Side-chain replacements in a nanobody modelled against a Streptomyces acyl carrier protein

The starting design was a 126-residue nanobody that sat against the helices of a Streptomyces acyl carrier protein, using all three complementarity-determining regions (CDRs). All structures and outcomes here were computed and may not reflect real binding. Numbering runs sequentially along each chain.

Target: MPHYRAKEDHREMQPMSDCYEALAYQLTHSFSIPRKKITPSATLDDVGLDSLGVVELFLSLQEIWGIPLDEGQVTPSLTIAQTATLIEKQLTAARGDTAP

Starting design: QVQLQESGGGLVMTGGSLRLSCAVSGRTYLKYDVAWFRQAPGKEREFVSGMLWVRGTTYSADSVKDRFTISRDKTKNTVYLQMNSLKPEDTAVYYCAAAFPFLPDSITDPEDMKYWGQGTQVTVSS

The two are predicted to dock like this:
């Protein structure tokens, strides 16, 4: 379970993935979070998701994005980058048939 | 980055059929929603038919819904558009496009598409 909180994680040349961009898009359009608040190091709590908002995000990830997630894997303390990484790992691990 | 490659276009007589394919390649771990658009000379690009990947729900423009069927092969990351009973007014360049998965109303507007194919020409003659 990664605990990324450092401002400098983006300098490890981790590009903004489609998962990150899609997550940012959903946060802005479905949760009305200003795009400028959405940075890789910000936590879900930092951008304004309370416990209810995190549950709504979790359900959306399962239903709309088709991600098999266990309850509790998405928490307010995850950064946006960590959440995107979790999404990507679940998509690639659970399907087995995903080709890049 | 994701790439979309259309195929299956060509010349067909009125009343004929064509099957277009859209192969999705690259970093495809997201389950993108896919839609077909078309653009005739001098006209704006218009929605033809689309599919929400996860739920399998399909949408089609009224002008084609009785004649065109969208489908996919999940194992090949390929989406198909079966076009039956073709008319001269179906003549256009057909594009497949992919959108990030979220609420369903995003697949009919070309400005909401993240990735586009290069297009395949469909010409329906008398």
């Amino acid at each position: 379970m990664p605990h990324y909180r450092a401002k400098e994680d983006h300098r490890e040349m981790q590009p903004m993935s489609d998962c990150y961009e899609a997550l940012a898009y959903q946060l802005t359009h479905s949760f009305s979070i200003p795009r400028k608040k959405i940075t890789p190091s910000a936590t879900l709590d930092d951008v304004g998701l309370d416990s209810l908002g995190v549950v709504e995000l979790f359900l959306s990830l399962q239903e709309i994005w088709g991600i098999p997630l266990d309850e509790g894997q998405v928490t307010p303390s995850l950064t946006i980058a960590q959440t995107a990484t979790l999404i990507e790992k679940q998509l690639t691990a659970a399907r087995g048939d995903t080709a890049p | 980055q994701v790439q979309l490659q259309e195929s299956g276009g060509g010349l067909v007589m009125t009343g004929g059929s064509l099957r277009l394919s859209c192969a999705v390649s690259g970093r495809t771990y997201l389950k993108y929603d896919v839609a077909w658009f078309r653009q005739a000379p001098g006209k704006e690009r218009e929605f033809v038919s689309g599919m929400l990947w996860v739920r399998g729900t399909t949408y089609s423009a009224d002008s084609v819904k009785d004649r065109f069927t969208i489908s996919r092969d999940k194992t090949k990351n390929t989406v198909y558009l079966q076009m039956n009973s073709l008319k001269p007014e179906d003549t256009a360049v057909y594009y497949c496009a992919a959108a990030f998965p979220f609420l369903p109303d995003s697949i009919t507007d070309p400005e909401d598409m993240k990735y586009w194919g290069q297009g395949t020409q469909v010409t329906v003659s008398s």

In CDR1, Arg27 and Tyr29 met target Glu88, Leu30 lay against target Trp65 and Leu91, and Tyr32 hydrogen-bonded to target Asp18. In CDR2, Val54 rested on target residues 64 to 66 and Arg55 paired with target Glu63. In CDR3, Phe100, Pro101 and Phe102 covered target Ala22, Trp65 and Tyr25, while Lys114 and Tyr115 engaged target Glu21 and Asp18. Each round made replacements in the working design, the best nanobody so far.

Round 1 combined Thr28→Ser and Leu30→Tyr. Thr28 had grazed target Arg95, and Leu30 had contacted target Asp18, Cys19, Trp65 and Leu91. Predicted binding worsened greatly. No reliable pose emerged, though tyrosine may have been too bulky for the leucine's site.

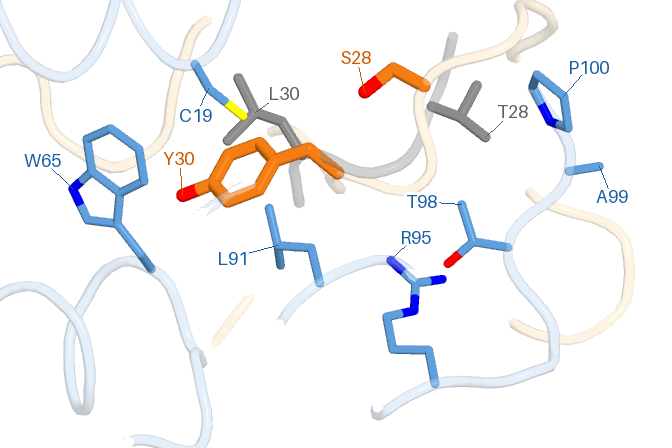
Leu30→Tyr and Thr28→Ser overlaid on the earlier pose near target Trp65, Leu91 and Arg95, with old side chains gray, new ones orange and target residues blue. The close-ups each come from a single predicted structure, whose polar contacts are dashed; some don't hold up in repeat predictions, and the text doesn't count them.

Round 2 made Gly26→Ile, Arg55→Gln and Tyr115→Gln. Gly26 had no lasting contact, Arg55 had a salt bridge to target Glu63, and Tyr115 a hydrogen bond to target Asp18. The variant was expected to be less able to bind. Its placement was uncertain; losing the charge pair or the aromatic ring could have contributed.

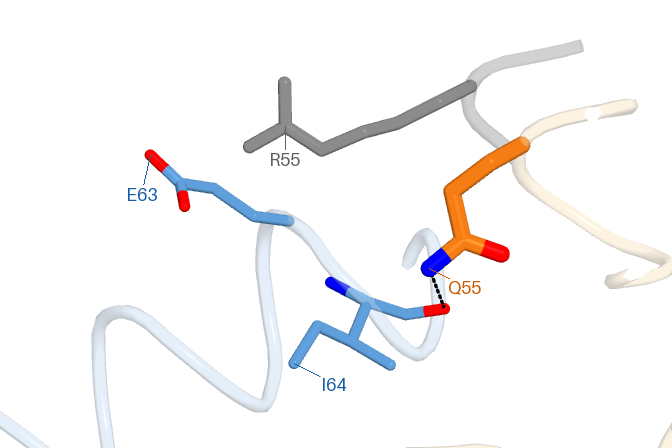
Arg55→Gln beside target Glu63 and Ile64.

Round 3 introduced Arg27→Lys, Phe102→Gly and Asp105→Ser. Arg27 had paired with target Glu88, Phe102 had rested on target Tyr25, and Asp105 had no steady partner. The replacements strengthened the modelled association and were kept. Lys27 and Ser105 made no steady contact, and Gly102 only brushed target Tyr25, Gln26 and Ile64. Binder Gln1 reached target Asp18, but the salt bridges from positions 27 and 55 both disappeared. The contacts did not explain the gain, although glycine may have let CDR3 settle more easily.

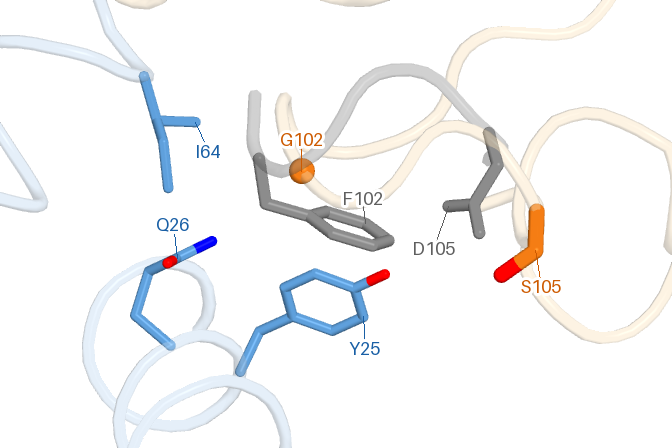
Phe102→Gly and Asp105→Ser with target Tyr25, Gln26 and Ile64.

Round 4 paired Leu30→Arg with Tyr32→Phe. Leu30 had touched target Asp18 and Trp65, and Tyr32 had hydrogen-bonded to that aspartate. The variant was predicted to be a much weaker binder and had no dependable pose. Arginine put charge at a largely nonpolar site and phenylalanine lacked the hydroxyl, so either might have been costly.

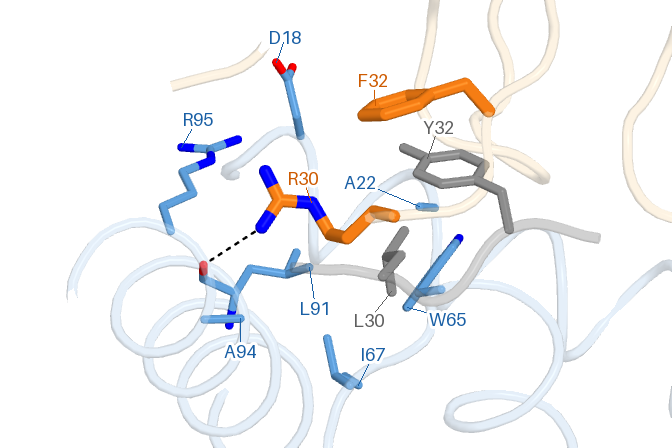
Leu30→Arg and Tyr32→Phe near target Asp18, Trp65 and Leu91.

Round 5 made Phe100→Leu and Ser106→Pro. Phe100 had spanned target Asp18, Glu21, Ala22 and Tyr25, and Ser106 had hydrogen-bonded to Tyr25. Recognition of the target was predicted to improve, and both were carried forward. Neither new residue held target Tyr25, but Leu100 kept the other contacts. The Gly102 backbone gained a hydrogen bond to target Gln26, and Lys114 a salt bridge to target Asp18. A smaller side chain or a stiffer loop may have allowed closer seating.

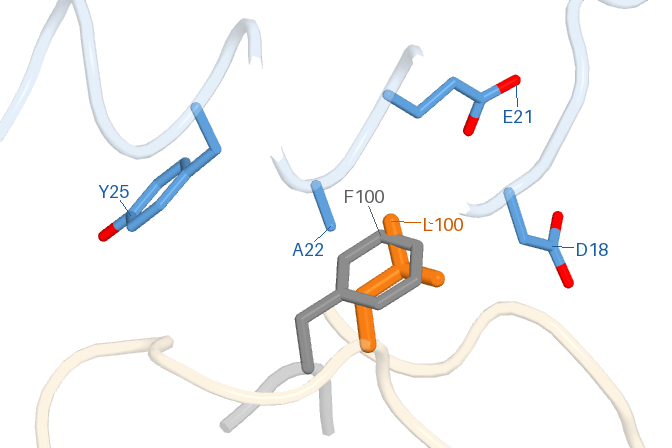
Phe100→Leu against target Asp18, Glu21, Ala22 and Tyr25.

Round 6 combined Lys31→Trp, Leu100→Lys and Lys114→Trp. Lys31 had lain near the like charge of target Arg95, Leu100 against target Asp18, Glu21 and Ala22, and Lys114 in salt bridges with both acids. Computed binding fell sharply. The complex could not be placed with confidence, possibly because the bridges were removed or a charge was forced against target Ala22.

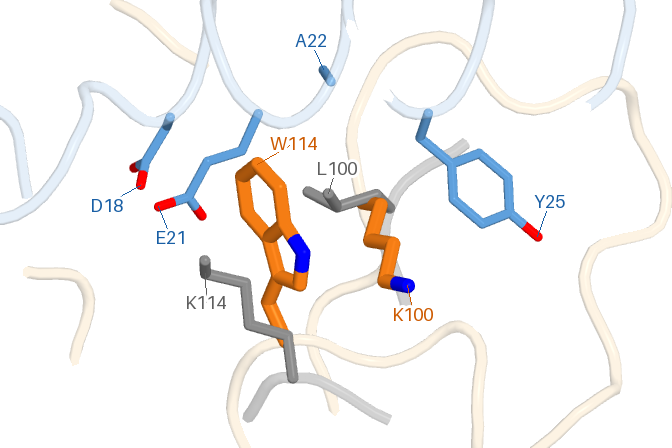
Lys114→Trp and Leu100→Lys near target Asp18, Glu21 and Ala22.

Round 7 tried Lys31→Arg, beside target Arg95, and Leu100→Asp, on the patch around target Ala22. The variant was expected to be far less able to bind. No clear pose was found. Aspartate would probably have been repelled by target Asp18 and Glu21, while arginine preserved the like-charge encounter.

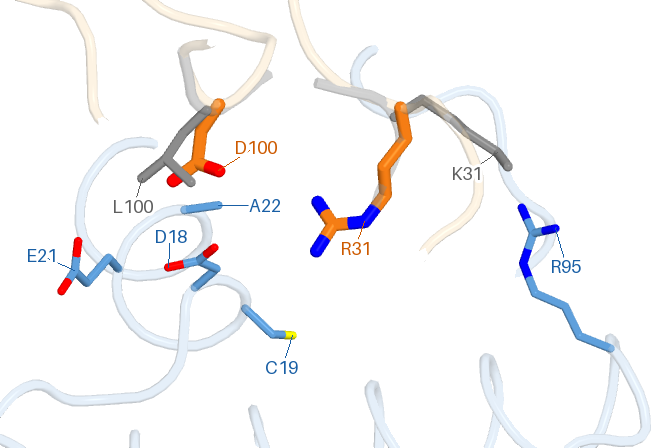
Leu100→Asp and Lys31→Arg overlaid on the earlier pose near target Asp18, Glu21 and Arg95.

Round 8 restored two starting residues through Leu100→Phe and Gly102→Phe. Leu100 had covered target Ala22 and the neighbouring acids, and Gly102 had bonded to target Gln26. The modelled association weakened greatly. Phe100 kept the leucine's partners and Phe102 spread over target Ala22, Tyr25, Gln26 and Trp65, but the pose shifted. Despite new contacts with target His29 and Tyr25, the bond to Gln26 and the Lys114 bridge to target Asp18 were lost. The two rings together probably crowded the loop.

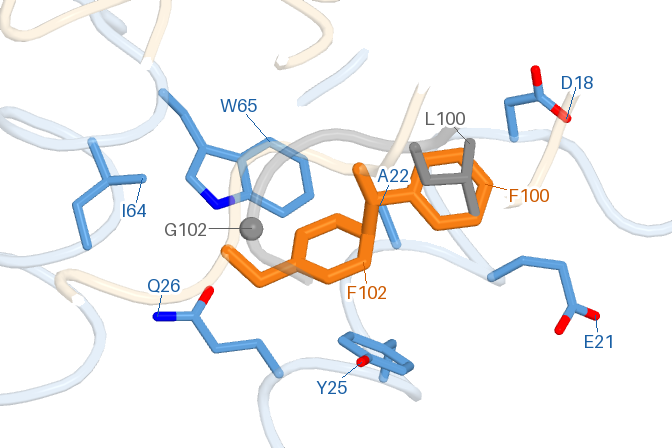
Gly102→Phe and Leu100→Phe among target Ala22, Tyr25, Gln26 and Trp65.

Round 9 paired Tyr32→Lys with Pro104→Val. Tyr32 had hydrogen-bonded to target Asp18, and Pro104 had leaned on target Tyr25. The variant was predicted to be much the weaker binder, with no trustworthy pose. Lysine may have been a poor substitute for the ring despite its complementary charge, or valine may have loosened CDR3.

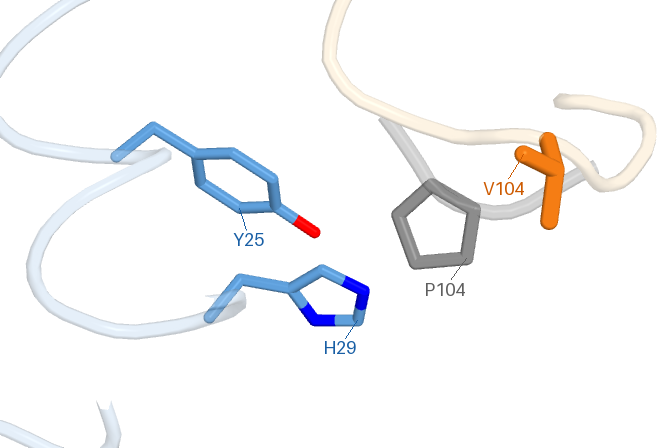
Pro104→Val overlaid on the earlier pose beside target Tyr25 and His29.

Round 10 made Tyr29→Asp, Leu30→Tyr and Pro104→Val. Tyr29 had contacted target Glu88, Leu91 and Arg95; Leu30, target Asp18 and Trp65; and Pro104, target Tyr25. Predicted recognition deteriorated severely. Asp29 retained only target Arg95, and Val104 scarcely reached Tyr25. Tyr30 touched target Asp18, Cys19 and Leu91 and hydrogen-bonded to Glu88, but left Trp65. The new bond apparently did not repay the lost nonpolar packing.

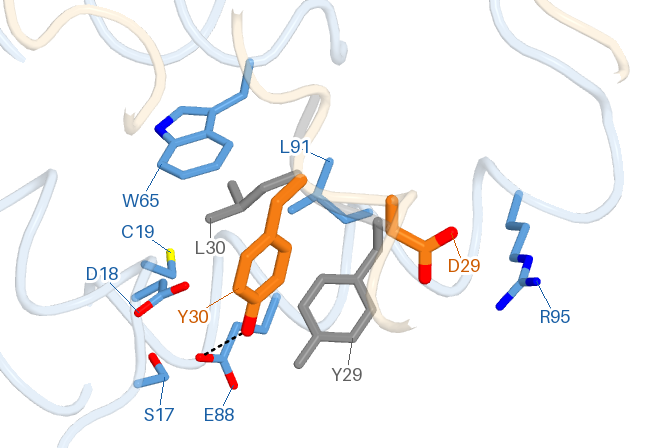
Leu30→Tyr and Tyr29→Asp near target Trp65, Glu88, Leu91 and Arg95, with the old binder overlaid on the new pose.

Round 11 combined Tyr29→Phe, Leu100→Arg and Tyr115→Phe. Tyr29 had rested around target Leu91, Leu100 had covered target Ala22, and Tyr115 had hydrogen-bonded to target Asp18. Modelled binding became far worse, and the pose was unresolved. Charge at position 100 and the missing hydroxyl at 115 were both plausible causes.

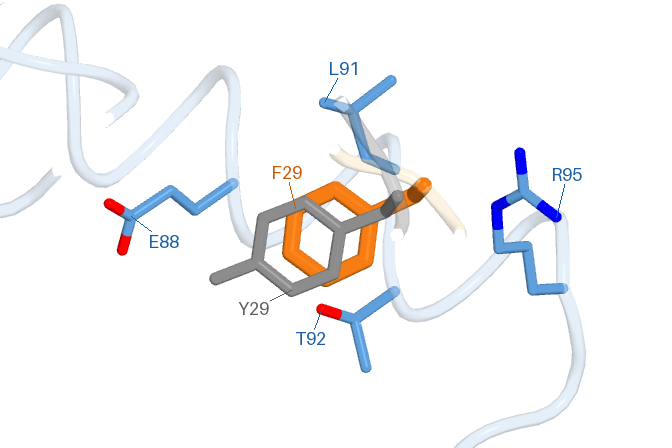
Tyr29→Phe overlaid on the earlier pose near target Glu88, Leu91 and Arg95.

Round 12 paired Tyr29→Phe with Gly102→Ile. Tyr29 had touched target Glu88, Leu91 and Arg95, and the Gly102 backbone had bonded to target Gln26. The variant was expected to be less able to bind. Phe29 still lay on target Glu88 and Leu91 and made a backbone hydrogen bond with Arg95. Ile102 kept its bond and added packing on target Ala22 and Tyr25, while Lys31 and Pro101 also gained contacts. These additions left the decline unexplained.

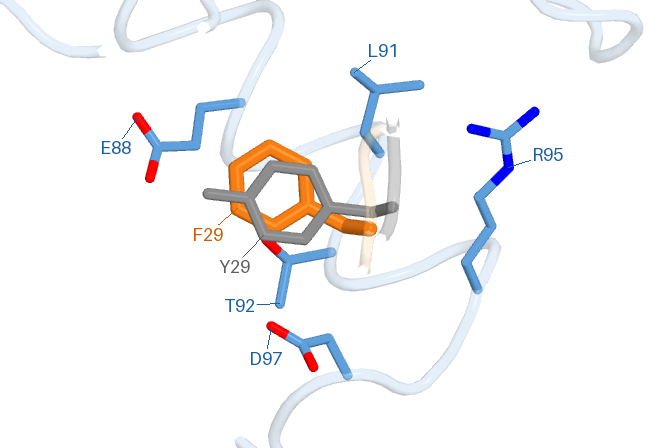
Tyr29→Phe beside target Glu88, Leu91 and Arg95.

Round 13 introduced Tyr29→Lys, Leu30→Ile and Pro101→Arg. Tyr29 had lain against target Leu91 and Arg95, and both Leu30 and Pro101 against target Trp65. The computed association weakened greatly. No convincing pose remained, perhaps because two nonpolar contacts were exchanged for charges, one next to target Arg95.

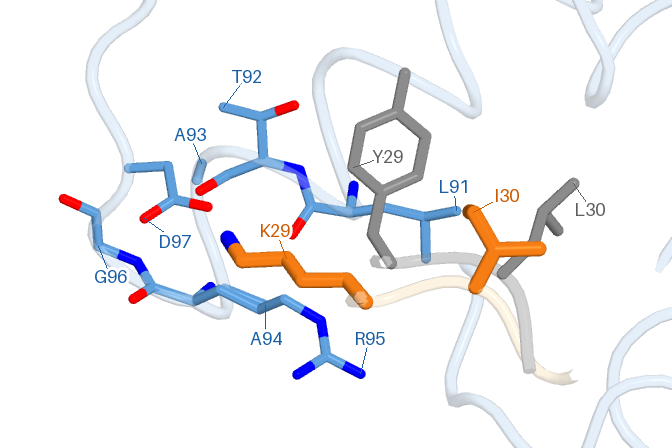
Tyr29→Lys and Leu30→Ile overlaid on the earlier pose near target Leu91 and Arg95.

Round 14 made Leu52→Asn in CDR2 and Ala99→Ser in CDR3, neither of which had a steady target contact. The variant was predicted to be the stronger binder and became the working design. The new residues also stayed clear of the target, but Lys31 gained a hydrogen bond to the backbone of target Gly66. The benefit was presumably indirect, through loop shape.

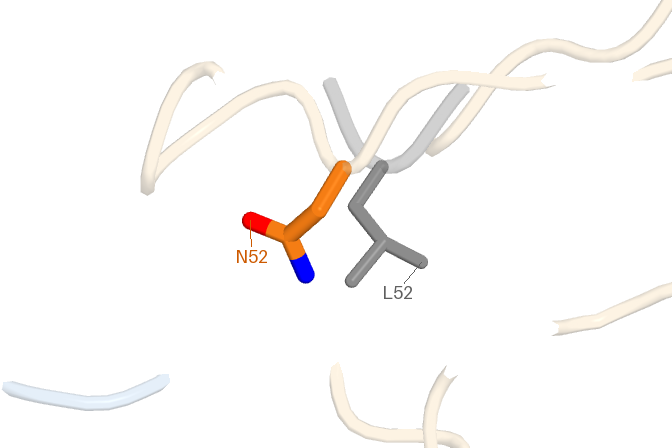
Leu52→Asn, with no target residue close enough to be drawn.

Round 15 paired Tyr29→Pro with Pro104→Met. Tyr29 had contacted target Leu91 and Arg95, and Pro104 had just reached target Tyr25. Recognition was predicted to deteriorate greatly. The pose moved, Pro29 kept only target Leu91, Met104 found no steady partner, and Lys31 lost target Gly66 and Ile67. Proline may have distorted CDR1.

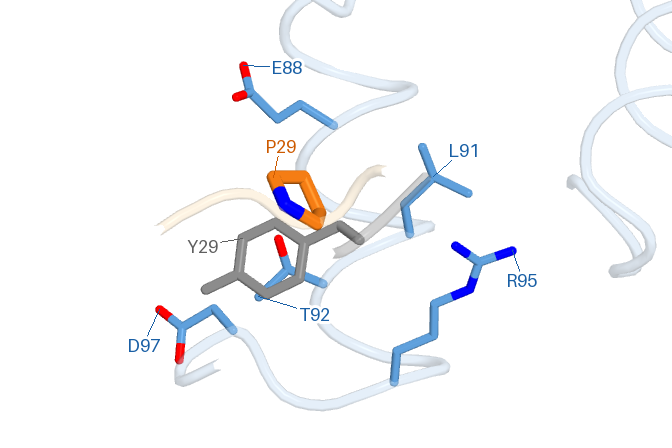
Tyr29→Pro near target Leu91 and Arg95.

Round 16 tried Tyr29→Trp, at the contact with target Leu91 and Arg95, and Leu100→Tyr, at the contact with target Asp18, Glu21 and Ala22. Predicted binding worsened markedly. The variant lacked a reliable pose, and either larger side chain may have overfilled its site.

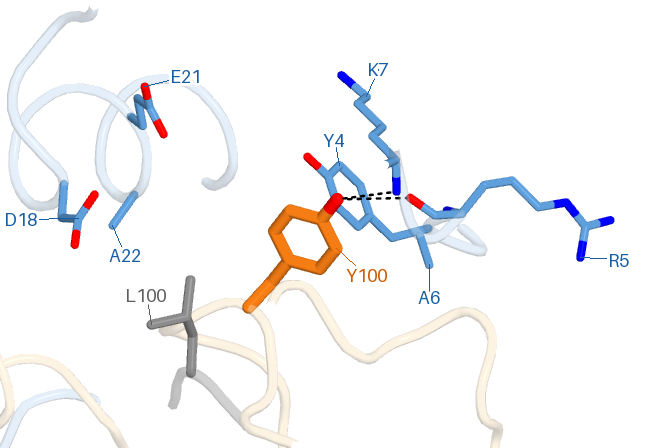
Leu100→Tyr near target Asp18, Glu21 and Ala22.

Round 17 combined Tyr32→Arg and Glu111→Tyr. Tyr32 had packed against and hydrogen-bonded to target Asp18, as Glu111 had with target His3. The variant was expected to be far less able to bind. Arg32 formed a salt bridge with target Asp18, and Tyr111 touched His3 without the hydrogen bond. The pose shifted, bringing Pro101 onto target Asp18 but separating Lys31 and Val54 from target Gly66, which probably outweighed the new bridge.

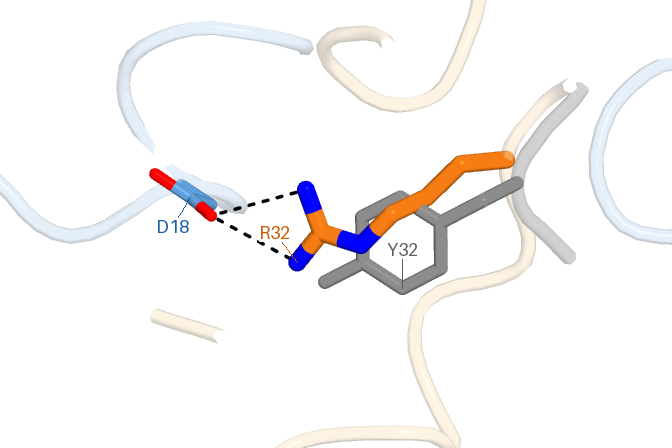
Tyr32→Arg beside target Asp18.

The best design overall came from round 14 and carried Arg27→Lys, Leu52→Asn, Ala99→Ser, Phe100→Leu, Phe102→Gly, Asp105→Ser and Ser106→Pro. It was predicted to bind far better than the starting design, with moderate confidence in its interface.

Final design: QVQLQESGGGLVMTGGSLRLSCAVSGKTYLKYDVAWFRQAPGKEREFVSGMNWVRGTTYSADSVKDRFTISRDKTKNTVYLQMNSLKPEDTAVYYCAASLPGLPSPITDPEDMKYWGQGTQVTVSS

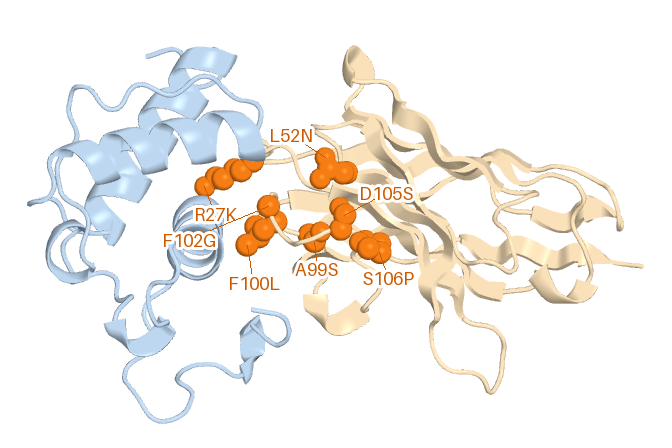
The final complex, with the target pale blue, the binder pale orange and side chains differing from the start as orange spheres.

Because replacements always came in groups, individual preferences remained inferences. Around target Asp18 and Glu21, the predictions favored hydrogen-bonding tyrosines at binder positions 32 and 115 and a positive lysine at 114. They favored compact nonpolar residues, Leu30, Val54 and Pro101, against target Trp65, and Tyr29 against target Leu91 and Arg95. Leucine suited position 100 over target Ala22, and glycine suited 102, whose backbone met target Gln26. Binder Thr28, Lys31 and Glu111 supplied polar contacts to target Arg95, Gly66 and His3, respectively, and binder Leu103 covered target Tyr25. The predictions argued against charge at positions 29, 30, 32, 100 and 101, against added bulk at 30, 100 and 102, and against gaining contacts at the cost of displacing the loops.